# Side-chain swaps in a minibinder against a Paraclostridium DUF5643 protein

The starting design is a 66-residue minibinder that lies edge to edge with a strand of its target, a DUF5643 domain-containing protein from an unclassified Paraclostridium. Every structure and binding effect here is computed, and none of these binders has been made or tested.

Target sequence, possibly one domain of the protein: MNGEWVFEFKTDRKDLELDTKSLKLNQSFELGKDETITLKEYRTNALGPNIIYDRNIHNKDLVSYDIKLLGKDNLGNDVEFYLINANENKGKLTLSNLEENLDKNATELKLVPYAAKQPNTSGKMSDDFKKIGDAFTINLNELK

Starting design: SPYLFDEIEWPVREDGDLYTFRLRLVSSRLPPDAVVTAEVEPDHFVVRAGNRTTFIYFDGRVEERN

Folding the sequences together gives this model.
Amino acid sequence: MNGEWVFEFKTDRKDLELDTKSLKLNQSFELGKDETITLKEYRTNALGPNIIYDRNIHNKDLVSYDIKLLGKDNLGNDVEFYLINANENKGKLTLSNLEENLDKNATELKLVPYAAKQPNTSGKMSDDFKKIGDAFTINLNELK
Amino acid sequence: SPYLFDEIEWPVREDGDLYTFRLRLVSSRLPPDAVVTAEVEPDHFVVRAGNRTTFIYFDGRVEERN
């Protein structure tokens, strides 16, 4: 009979010492008439990748969007990024599963962007995602 | 396995400026009621069981000391 132990830690990002690599992005997508988002940076470390985007809000009404990037790496593994937070200027996407990183041998991601309007009710999840742009490629060999 | 733990998993979730780690450890070599403690350091976990200490680095390395 095996023993099992589980620990939960909450740690501020500033308290970690992680070697972070990044590459620049410049793909833009329209969210209806409300907002334009521009992917600016893919960055990664031992805890996994993030994709940072800038927001250009055309209408300051209360409409907000969830973002997903769905696709595959060059090895055929499924890849999904989802929105973890945003403020008025920027949003941050991360991998959707509890595993912390991509396949270490992956060199390319091919992703399709999707968006859904966020519900006004706290705790509800968006489920009406629609494609907002064509597939694009992130070349992981450009990380530095 | 030369290590005390047969399974080591530590999925991480990011929420704003916080990382939440869920460290899960499985051992066939410890009694199920053994006292095990863990701490998070800047680039690894420190896990103590009896007189053994296991270091679990975020890059995947594992070290064990008496």
């Amino acid at each position: 009979m095996n023993g099992e132990w589980v620990f939960e830690f909450k740690t501020d990002r500033k308290d970690l010492e992680l070697d972070t690599k990044s590459l620049k992005l410049n793909q833009s997508f329209e969210l209806g008439k409300d907002e334009t988002i521009t992917l600016k940076e893919y960055r990664t470390n031992a805890l996994g990748p993030n994709i940072i985007y800038d927001r250009n809000i055309h209408n300051k009404d209360l409409v907000s969007y969830d973002i997903k990037l769905l696709g595959k790496d060059n090895l055929g593994n499924d890849v999904e990024f989802y929105l973890i937070n945003a403020n008025e200027n920027k949003g941050k996407l991360t991998l959707s599963n509890l595993e912390e990183n991509l396949d270490k041998n992956a060199t390319e991601l091919k992703l399709v962007p999707y968006a859904a309007k966020q519900p006004n009710t706290s705790g509800k999840m968006s489920d009406d995602f629609k494609k907002i742009g064509d597939a694009f490629t992130i070349n992981l060999n450009e990380l530095k | 396995s030369p290590y005390l733990f047969d399974e080591i998993e530590w999925p991480v979730r990011e929420d704003g400026d916080l990382y939440t780690f869920r460290l899960r450890l499985v051992s066939s070599r410890l009694p199920p009621d053994a006292v095990v403690t863990a701490e998070v350091e800047p680039d690894h976990f420190v896990v103590r069981a009896g007189n053994r200490t296991t270091f679990i680095y975020f890059d995947g390395r594992v070290e064990e000391r008496n």

The binder's third strand pairs with the target's N-terminal strand. Binder Tyr19, Phe21, Leu23, Leu25 and Ser27 form backbone hydrogen bonds with target Thr11, Phe9, Phe7, Trp5 and Gly3, respectively. Several mostly nonpolar binder side chains gather around the target's Trp5, Phe7 and Phe9. At one end of the pairing, the binder's second strand and the following loop lie near target Arg13, Ile84 and Lys92.

Each step makes one swap in the working design, the best so far, and is compared with it.

## Lysine in place of Ser28

Predicted binding is about the same with lysine in place of Ser28. The serine sits in a loop and only grazes target Asn2, and lysine does no more than brush Met1 and Asn2. A position so peripheral probably has little to offer either residue, and serine stays.

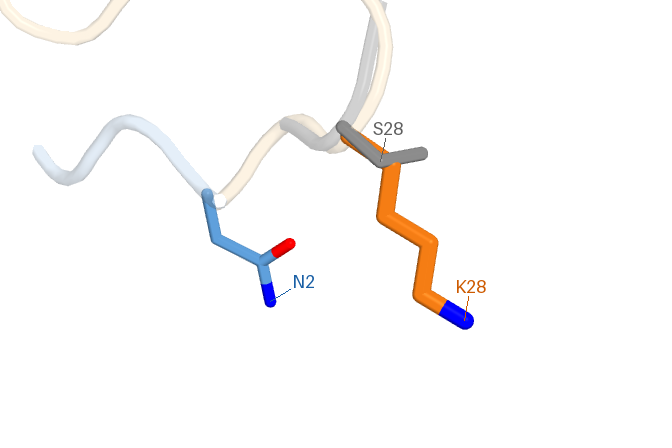
Lysine in place of Ser28 near target Asn2, with the old binder overlaid on the new pose (old side chain gray, new one orange, target residues blue). In every panel, a dashed line is a polar contact in that particular model; the text follows the consensus of the predictions, so the two can differ.

## Tryptophan in place of Gly16

Tryptophan in place of Gly16 is predicted to strengthen binding. With no side chain, this loop glycine hardly meets the target. Tryptophan lies against target Asn85, Ala86, Asn87, Lys90, Gly91 and Lys92, and adds a hydrogen bond to Lys92 involving the backbone. Its broad ring likely covers surface that was going unused. Trp16 joins the working design.

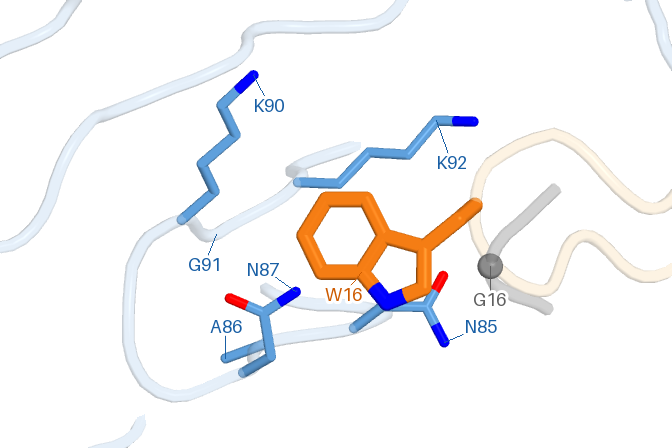
Tryptophan in place of Gly16, with target Asn85 to Asn87 and Lys90 to Lys92.

## Methionine in place of Arg24

Methionine in place of Arg24 brings a large predicted loss. On the pairing strand, the arginine rests against target Glu4 and Val6 and forms a salt bridge with Glu4. Methionine is long and flexible but uncharged, so it cannot keep that bridge. The variant has no reliable pose, which leaves the explanation tentative, and Arg24 stays.

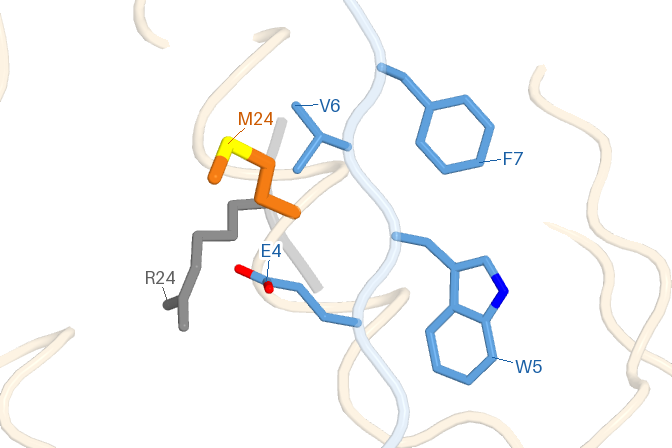
Methionine in place of Arg24, overlaid on the earlier pose with target Glu4, Trp5, Val6 and Phe7.

## Leucine in place of Asp59

With leucine in place of Asp59, predicted binding is weaker. The loop aspartate only skims target Ala46, while leucine settles against it. That added nonpolar contact does not explain the loss, and the working design keeps Asp59.

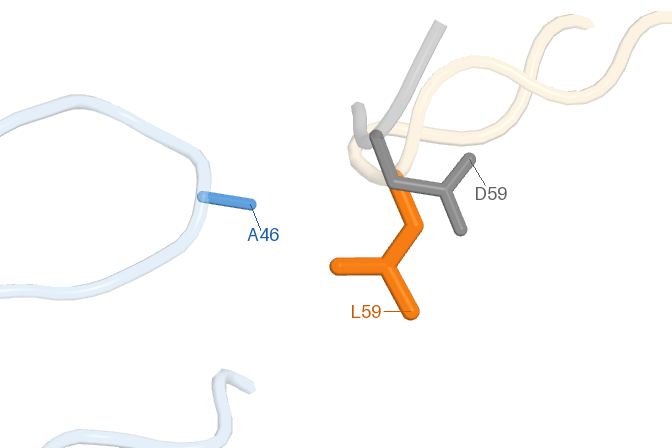
Leucine in place of Asp59 beside target Ala46.

## Histidine in place of Arg24

Histidine in place of Arg24 is predicted to weaken binding sharply. Its position against the target is uncertain, as is that of the whole binder. Shorter than arginine and mostly neutral, histidine is probably a poor partner for target Glu4. The swap is dropped.

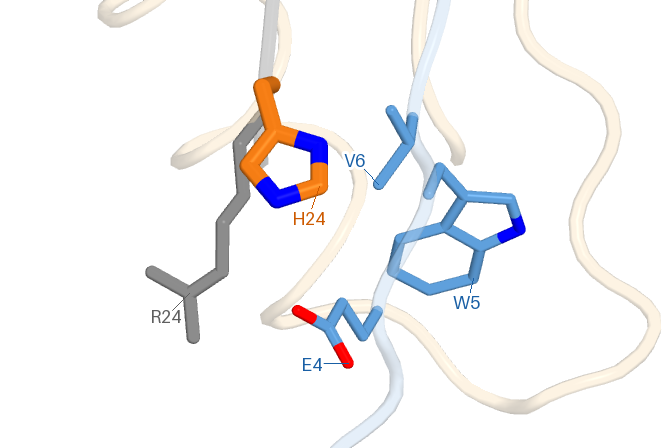
Histidine in place of Arg24, overlaid on the earlier pose with target Glu4, Trp5 and Val6.

## Aspartate in place of Glu14

Aspartate in place of Glu14 gives a predicted loss. From the second strand, the glutamate makes a hydrogen bond to target Asn50 and a salt bridge with Lys92. Aspartate keeps the bridge and adds another with target Arg13, but loses Asn50. Being one carbon shorter seems to cost more than the extra charge pairing returns, so the swap is rejected.

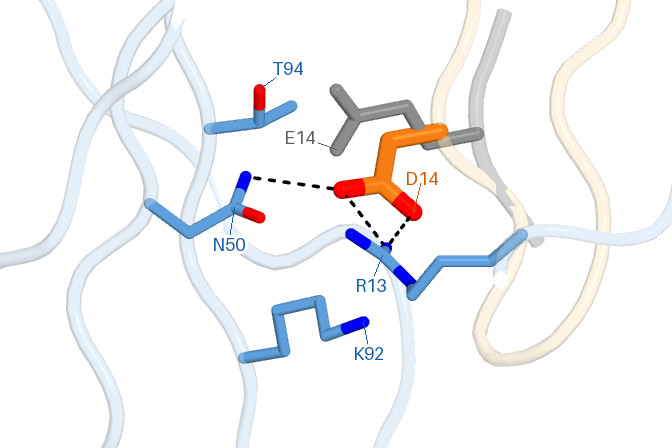
Aspartate in place of Glu14 among target Arg13, Asn50, Lys92 and Thr94.

## Glutamine in place of Glu14

Predicted binding is stronger with glutamine in place of Glu14. The neutral amide keeps the bond to target Asn50 and trades the Lys92 salt bridge for a hydrogen bond, while the side chain rests on Ile84. Nearby, binder Asp17 gains packing against target Arg13. Reach and hydrogen bonding appear to matter more here than negative charge. Gln14 is carried forward with Trp16.

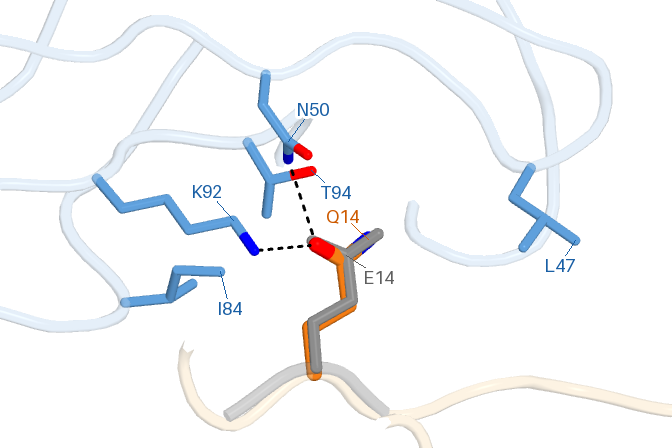
Glutamine in place of Glu14 among target Leu47, Asn50, Ile84, Lys92 and Thr94.

## Glutamate in place of Thr20

A large predicted loss follows from glutamate in place of Thr20. The threonine lies across target Glu8 and Lys10 and hydrogen-bonds to the lysine. Glutamate might pair with Lys10, but it could also repel Glu8, and it favors strands less than threonine does. With no dependable pose these remain guesses, and Thr20 stays.

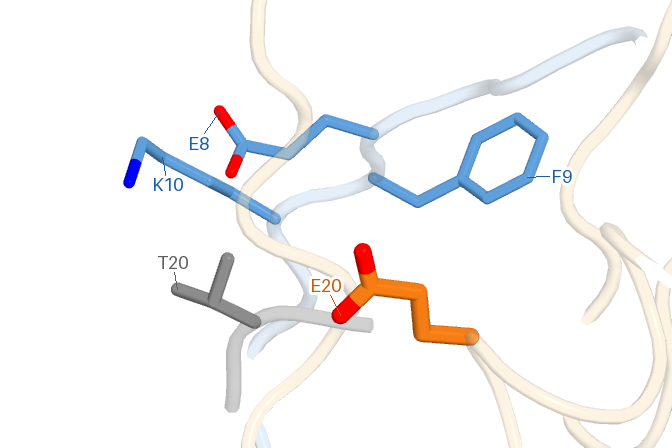
Glutamate in place of Thr20, overlaid on the earlier pose with target Glu8, Phe9 and Lys10.

## Arginine in place of Ser27

Arginine in place of Ser27 makes predicted binding much weaker. Both residues pair with the backbone of target Gly3 and lean on Trp5, so the local contacts do not account for it. Farther off, binder Trp10 loses target Leu47, Trp16 loses a hydrogen bond to Asn85, and Asp17 stops packing against target Arg13. The bulkier residue may shift the whole binder. Serine is kept.

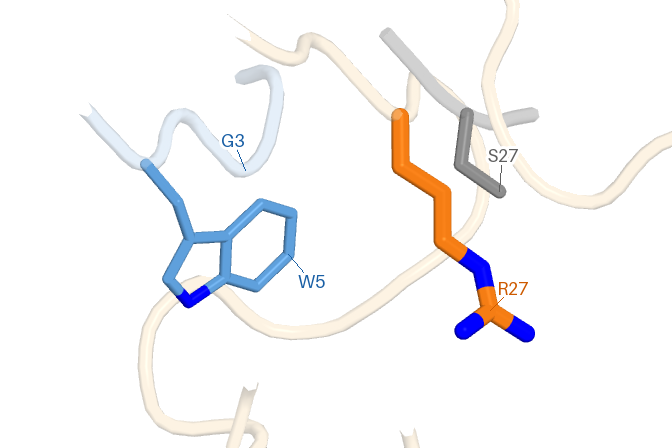
Arginine in place of Ser27 beside target Gly3 and Trp5.

## Valine in place of Gln14

Valine in place of Gln14 is predicted to weaken binding greatly. Short and nonpolar, it gives up glutamine's contacts with target Asn50, Ile84 and Lys92 and scarcely reaches Leu47. Binder Trp16 also comes away from Asn87, Lys90 and Gly91, suggesting that position 14 helps seat the neighboring loop. Gln14 remains.

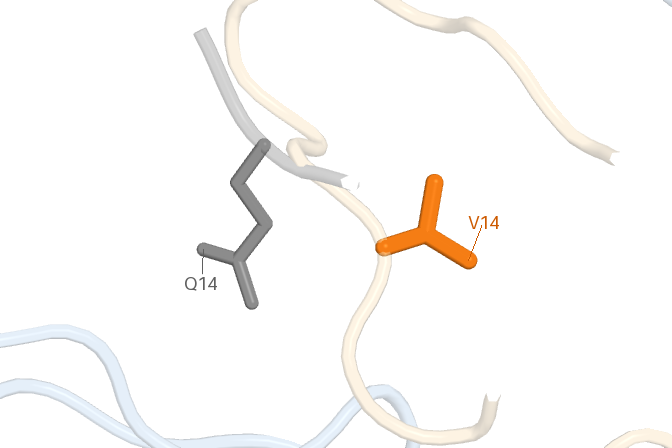
Valine in place of Gln14, with the old binder overlaid on the new pose and no target residue near enough to draw.

## Threonine in place of Asp17

Predicted binding is far weaker with threonine in place of Asp17. The loop aspartate holds target Arg13 through a backbone hydrogen bond, packing and a salt bridge. Threonine keeps only the backbone bond and adds a hydrogen bond to target Asp12. That seems a poor exchange for an acid facing an arginine, and Asp17 stays.

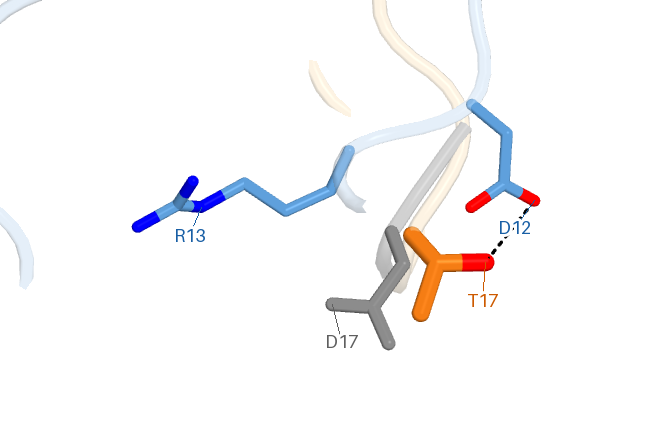
Threonine in place of Asp17 beside target Asp12 and Arg13.

## Glycine in place of Trp16

Glycine in place of Trp16 restores the original residue, at a large predicted loss. The ring's broad contact shrinks to a light touch on target Ile84 and Asn85, and binder Gln14 loses its hydrogen bond to Lys92. A new salt bridge from binder Asp17 to Lys92 apparently cannot compensate. Tryptophan is retained.

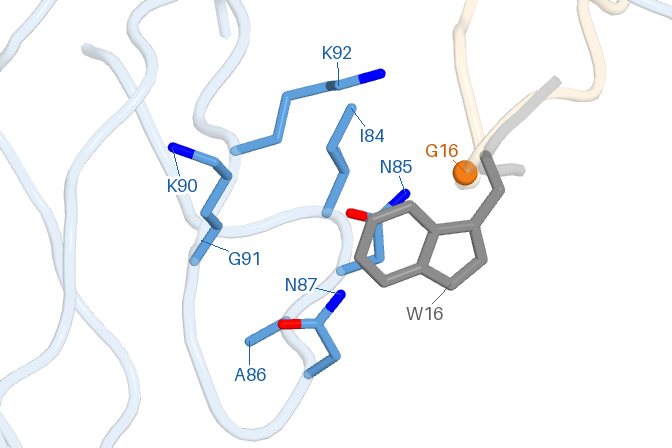
Glycine in place of Trp16, with target Ile84 to Asn87 and Lys90 to Lys92.

## Phenylalanine in place of Ala38

Phenylalanine in place of Ala38 is predicted to weaken binding. Either residue, on the fourth strand, touches target Phe7 and Phe9. With the ring present, however, binder Leu23 loses Phe9 and Tyr19 loses target Leu16. The larger side chain probably crowds a cluster that is already filled, so alanine stays.

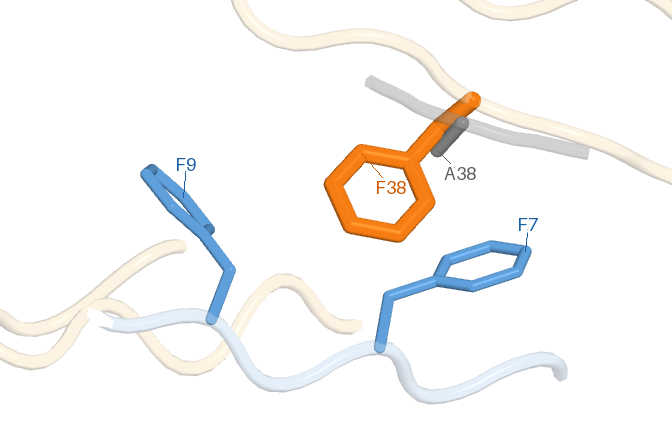
Phenylalanine in place of Ala38 beside target Phe7 and Phe9.

## Valine in place of Leu23

Valine in place of Leu23 produces a steep predicted loss. The leucine pairs with the backbone of target Phe7 and nestles against both Phe7 and Phe9. Valine suits strands but may be too short to fill that space, though the pose is too uncertain to tell. Leu23 is kept.

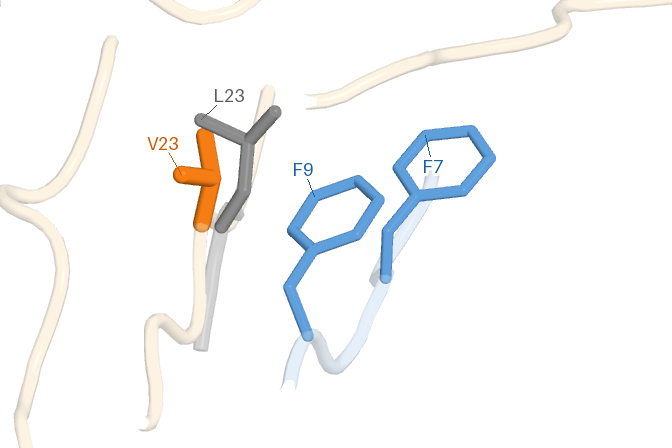
Valine in place of Leu23, overlaid on the earlier pose with target Phe7 and Phe9.

## Tyrosine in place of Gln14

With tyrosine in place of Gln14, predicted binding is much weaker. No trustworthy pose emerges. A rigid ring plausibly cannot fit where the slender glutamine links target Asn50 and Lys92, even though its hydroxyl can form hydrogen bonds. The swap is discarded.

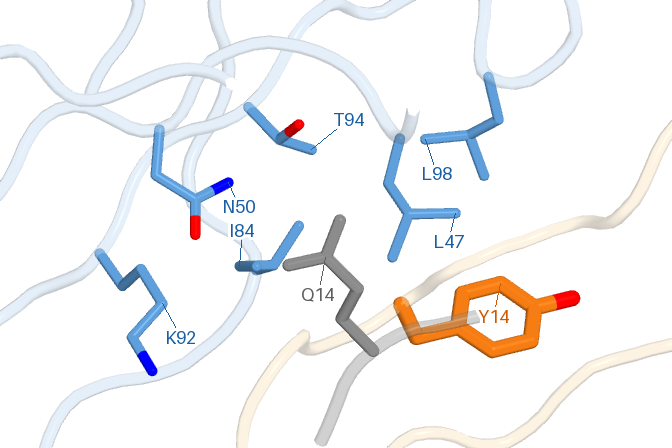
Tyrosine in place of Gln14, with target Leu47, Asn50, Ile84, Lys92, Thr94 and Leu98.

## Isoleucine in place of Trp10

Isoleucine in place of Trp10 leads to a large predicted loss, with the binder's placement left in doubt. The loop tryptophan rests only on target Leu47, which hardly explains so large an effect. Its ring may also support the binder's own fold. Trp10 stays.

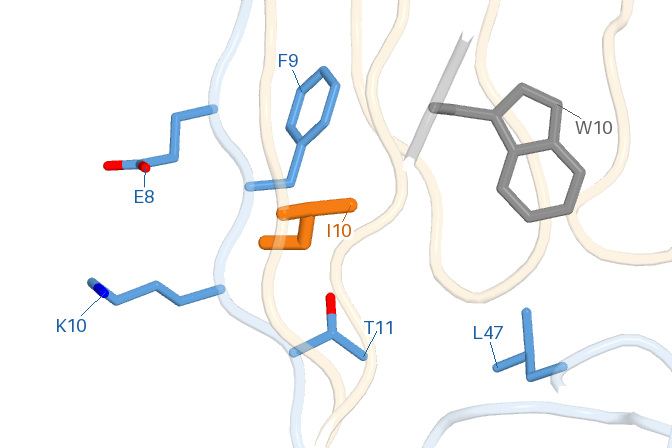
Isoleucine in place of Trp10, overlaid on the earlier pose with target Glu8 to Thr11 and Leu47.

## Glutamine in place of Arg24

Glutamine in place of Arg24 is predicted to weaken binding severely, and the complex cannot be modelled reliably. Glutamine can donate hydrogen bonds but, like methionine and histidine, lacks arginine's full reach and steady positive charge. Together these swaps suggest that the salt bridge with target Glu4 matters. Arginine remains.

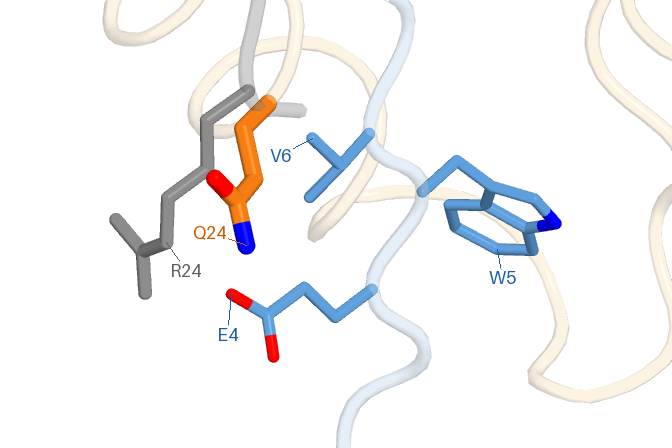
Glutamine in place of Arg24, overlaid on the earlier pose with target Glu4, Trp5 and Val6.

## Phenylalanine in place of Trp16

Phenylalanine in place of Trp16 gives a predicted loss, milder than glycine's. It covers most of the same patch but loses target Asn87 and the hydrogen bond to Asn85. Despite some new contacts elsewhere, binder Gln14 also lets go of target Asn50, and Pro42 of Glu17. The larger ring seems to fit better, so Trp16 stays.

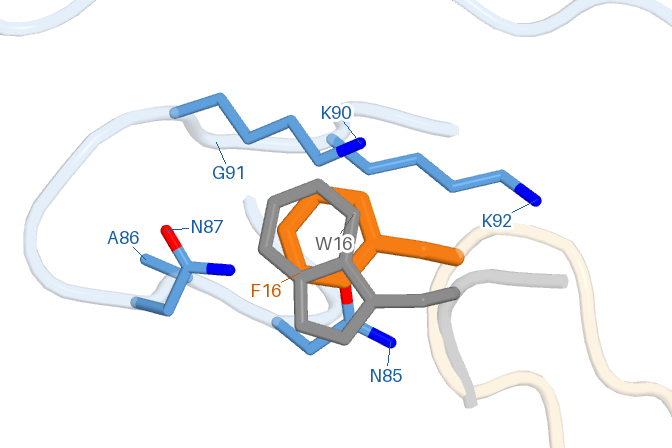
Phenylalanine in place of Trp16, with target Asn85 to Asn87 and Lys90 to Lys92.

## What this target wants from a binder

The best design carries two swaps, tryptophan in place of Gly16 and glutamine in place of Glu14. Its predicted binding is much stronger than the starting design's, and its interface is modelled with confidence.

Final design: SPYLFDEIEWPVRQDWDLYTFRLRLVSSRLPPDAVVTAEVEPDHFVVRAGNRTTFIYFDGRVEERN

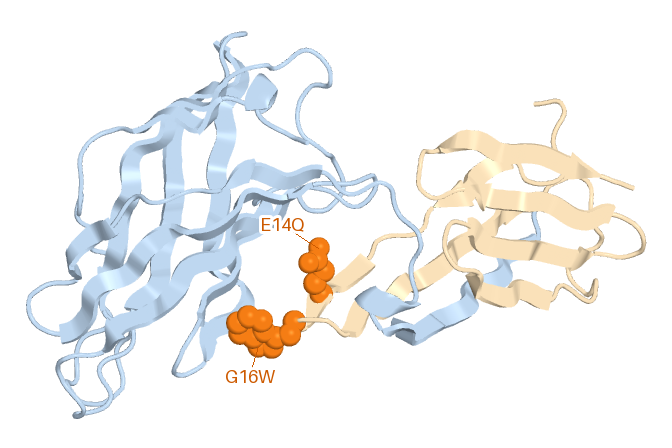
The final complex, with the target pale blue, the binder pale orange, and binder Gln14 and Trp16 as orange spheres.

The predictions favor a binder that pairs a strand with target Gly3 to Thr11 and packs snugly around Trp5, Phe7 and Phe9. Against the two phenylalanines, they prefer leucine at binder position 23 and little alanine at 38. Along the pairing strand, they favor threonine at 20, a small serine at 27, and arginine's long, positive side chain at 24, facing target Glu4.

Beyond that strand, they favor a large aromatic ring at binder position 16, over the target patch from Asn85 to Lys92, and glutamine's neutral amide at 14, reaching Asn50 and Lys92. Aspartate at 17 suits target Arg13, and tryptophan at 10 is worth keeping beside Leu47.

The changes to avoid, on these predictions, are removing the charge at 17 or 24, shrinking 10, 16 or 23, adding bulk at 27 or 38, and putting glutamate at 20 or a short or aromatic residue at 14. An extra contact is not enough on its own: leucine at 59 gains one, yet predicted binding is weaker.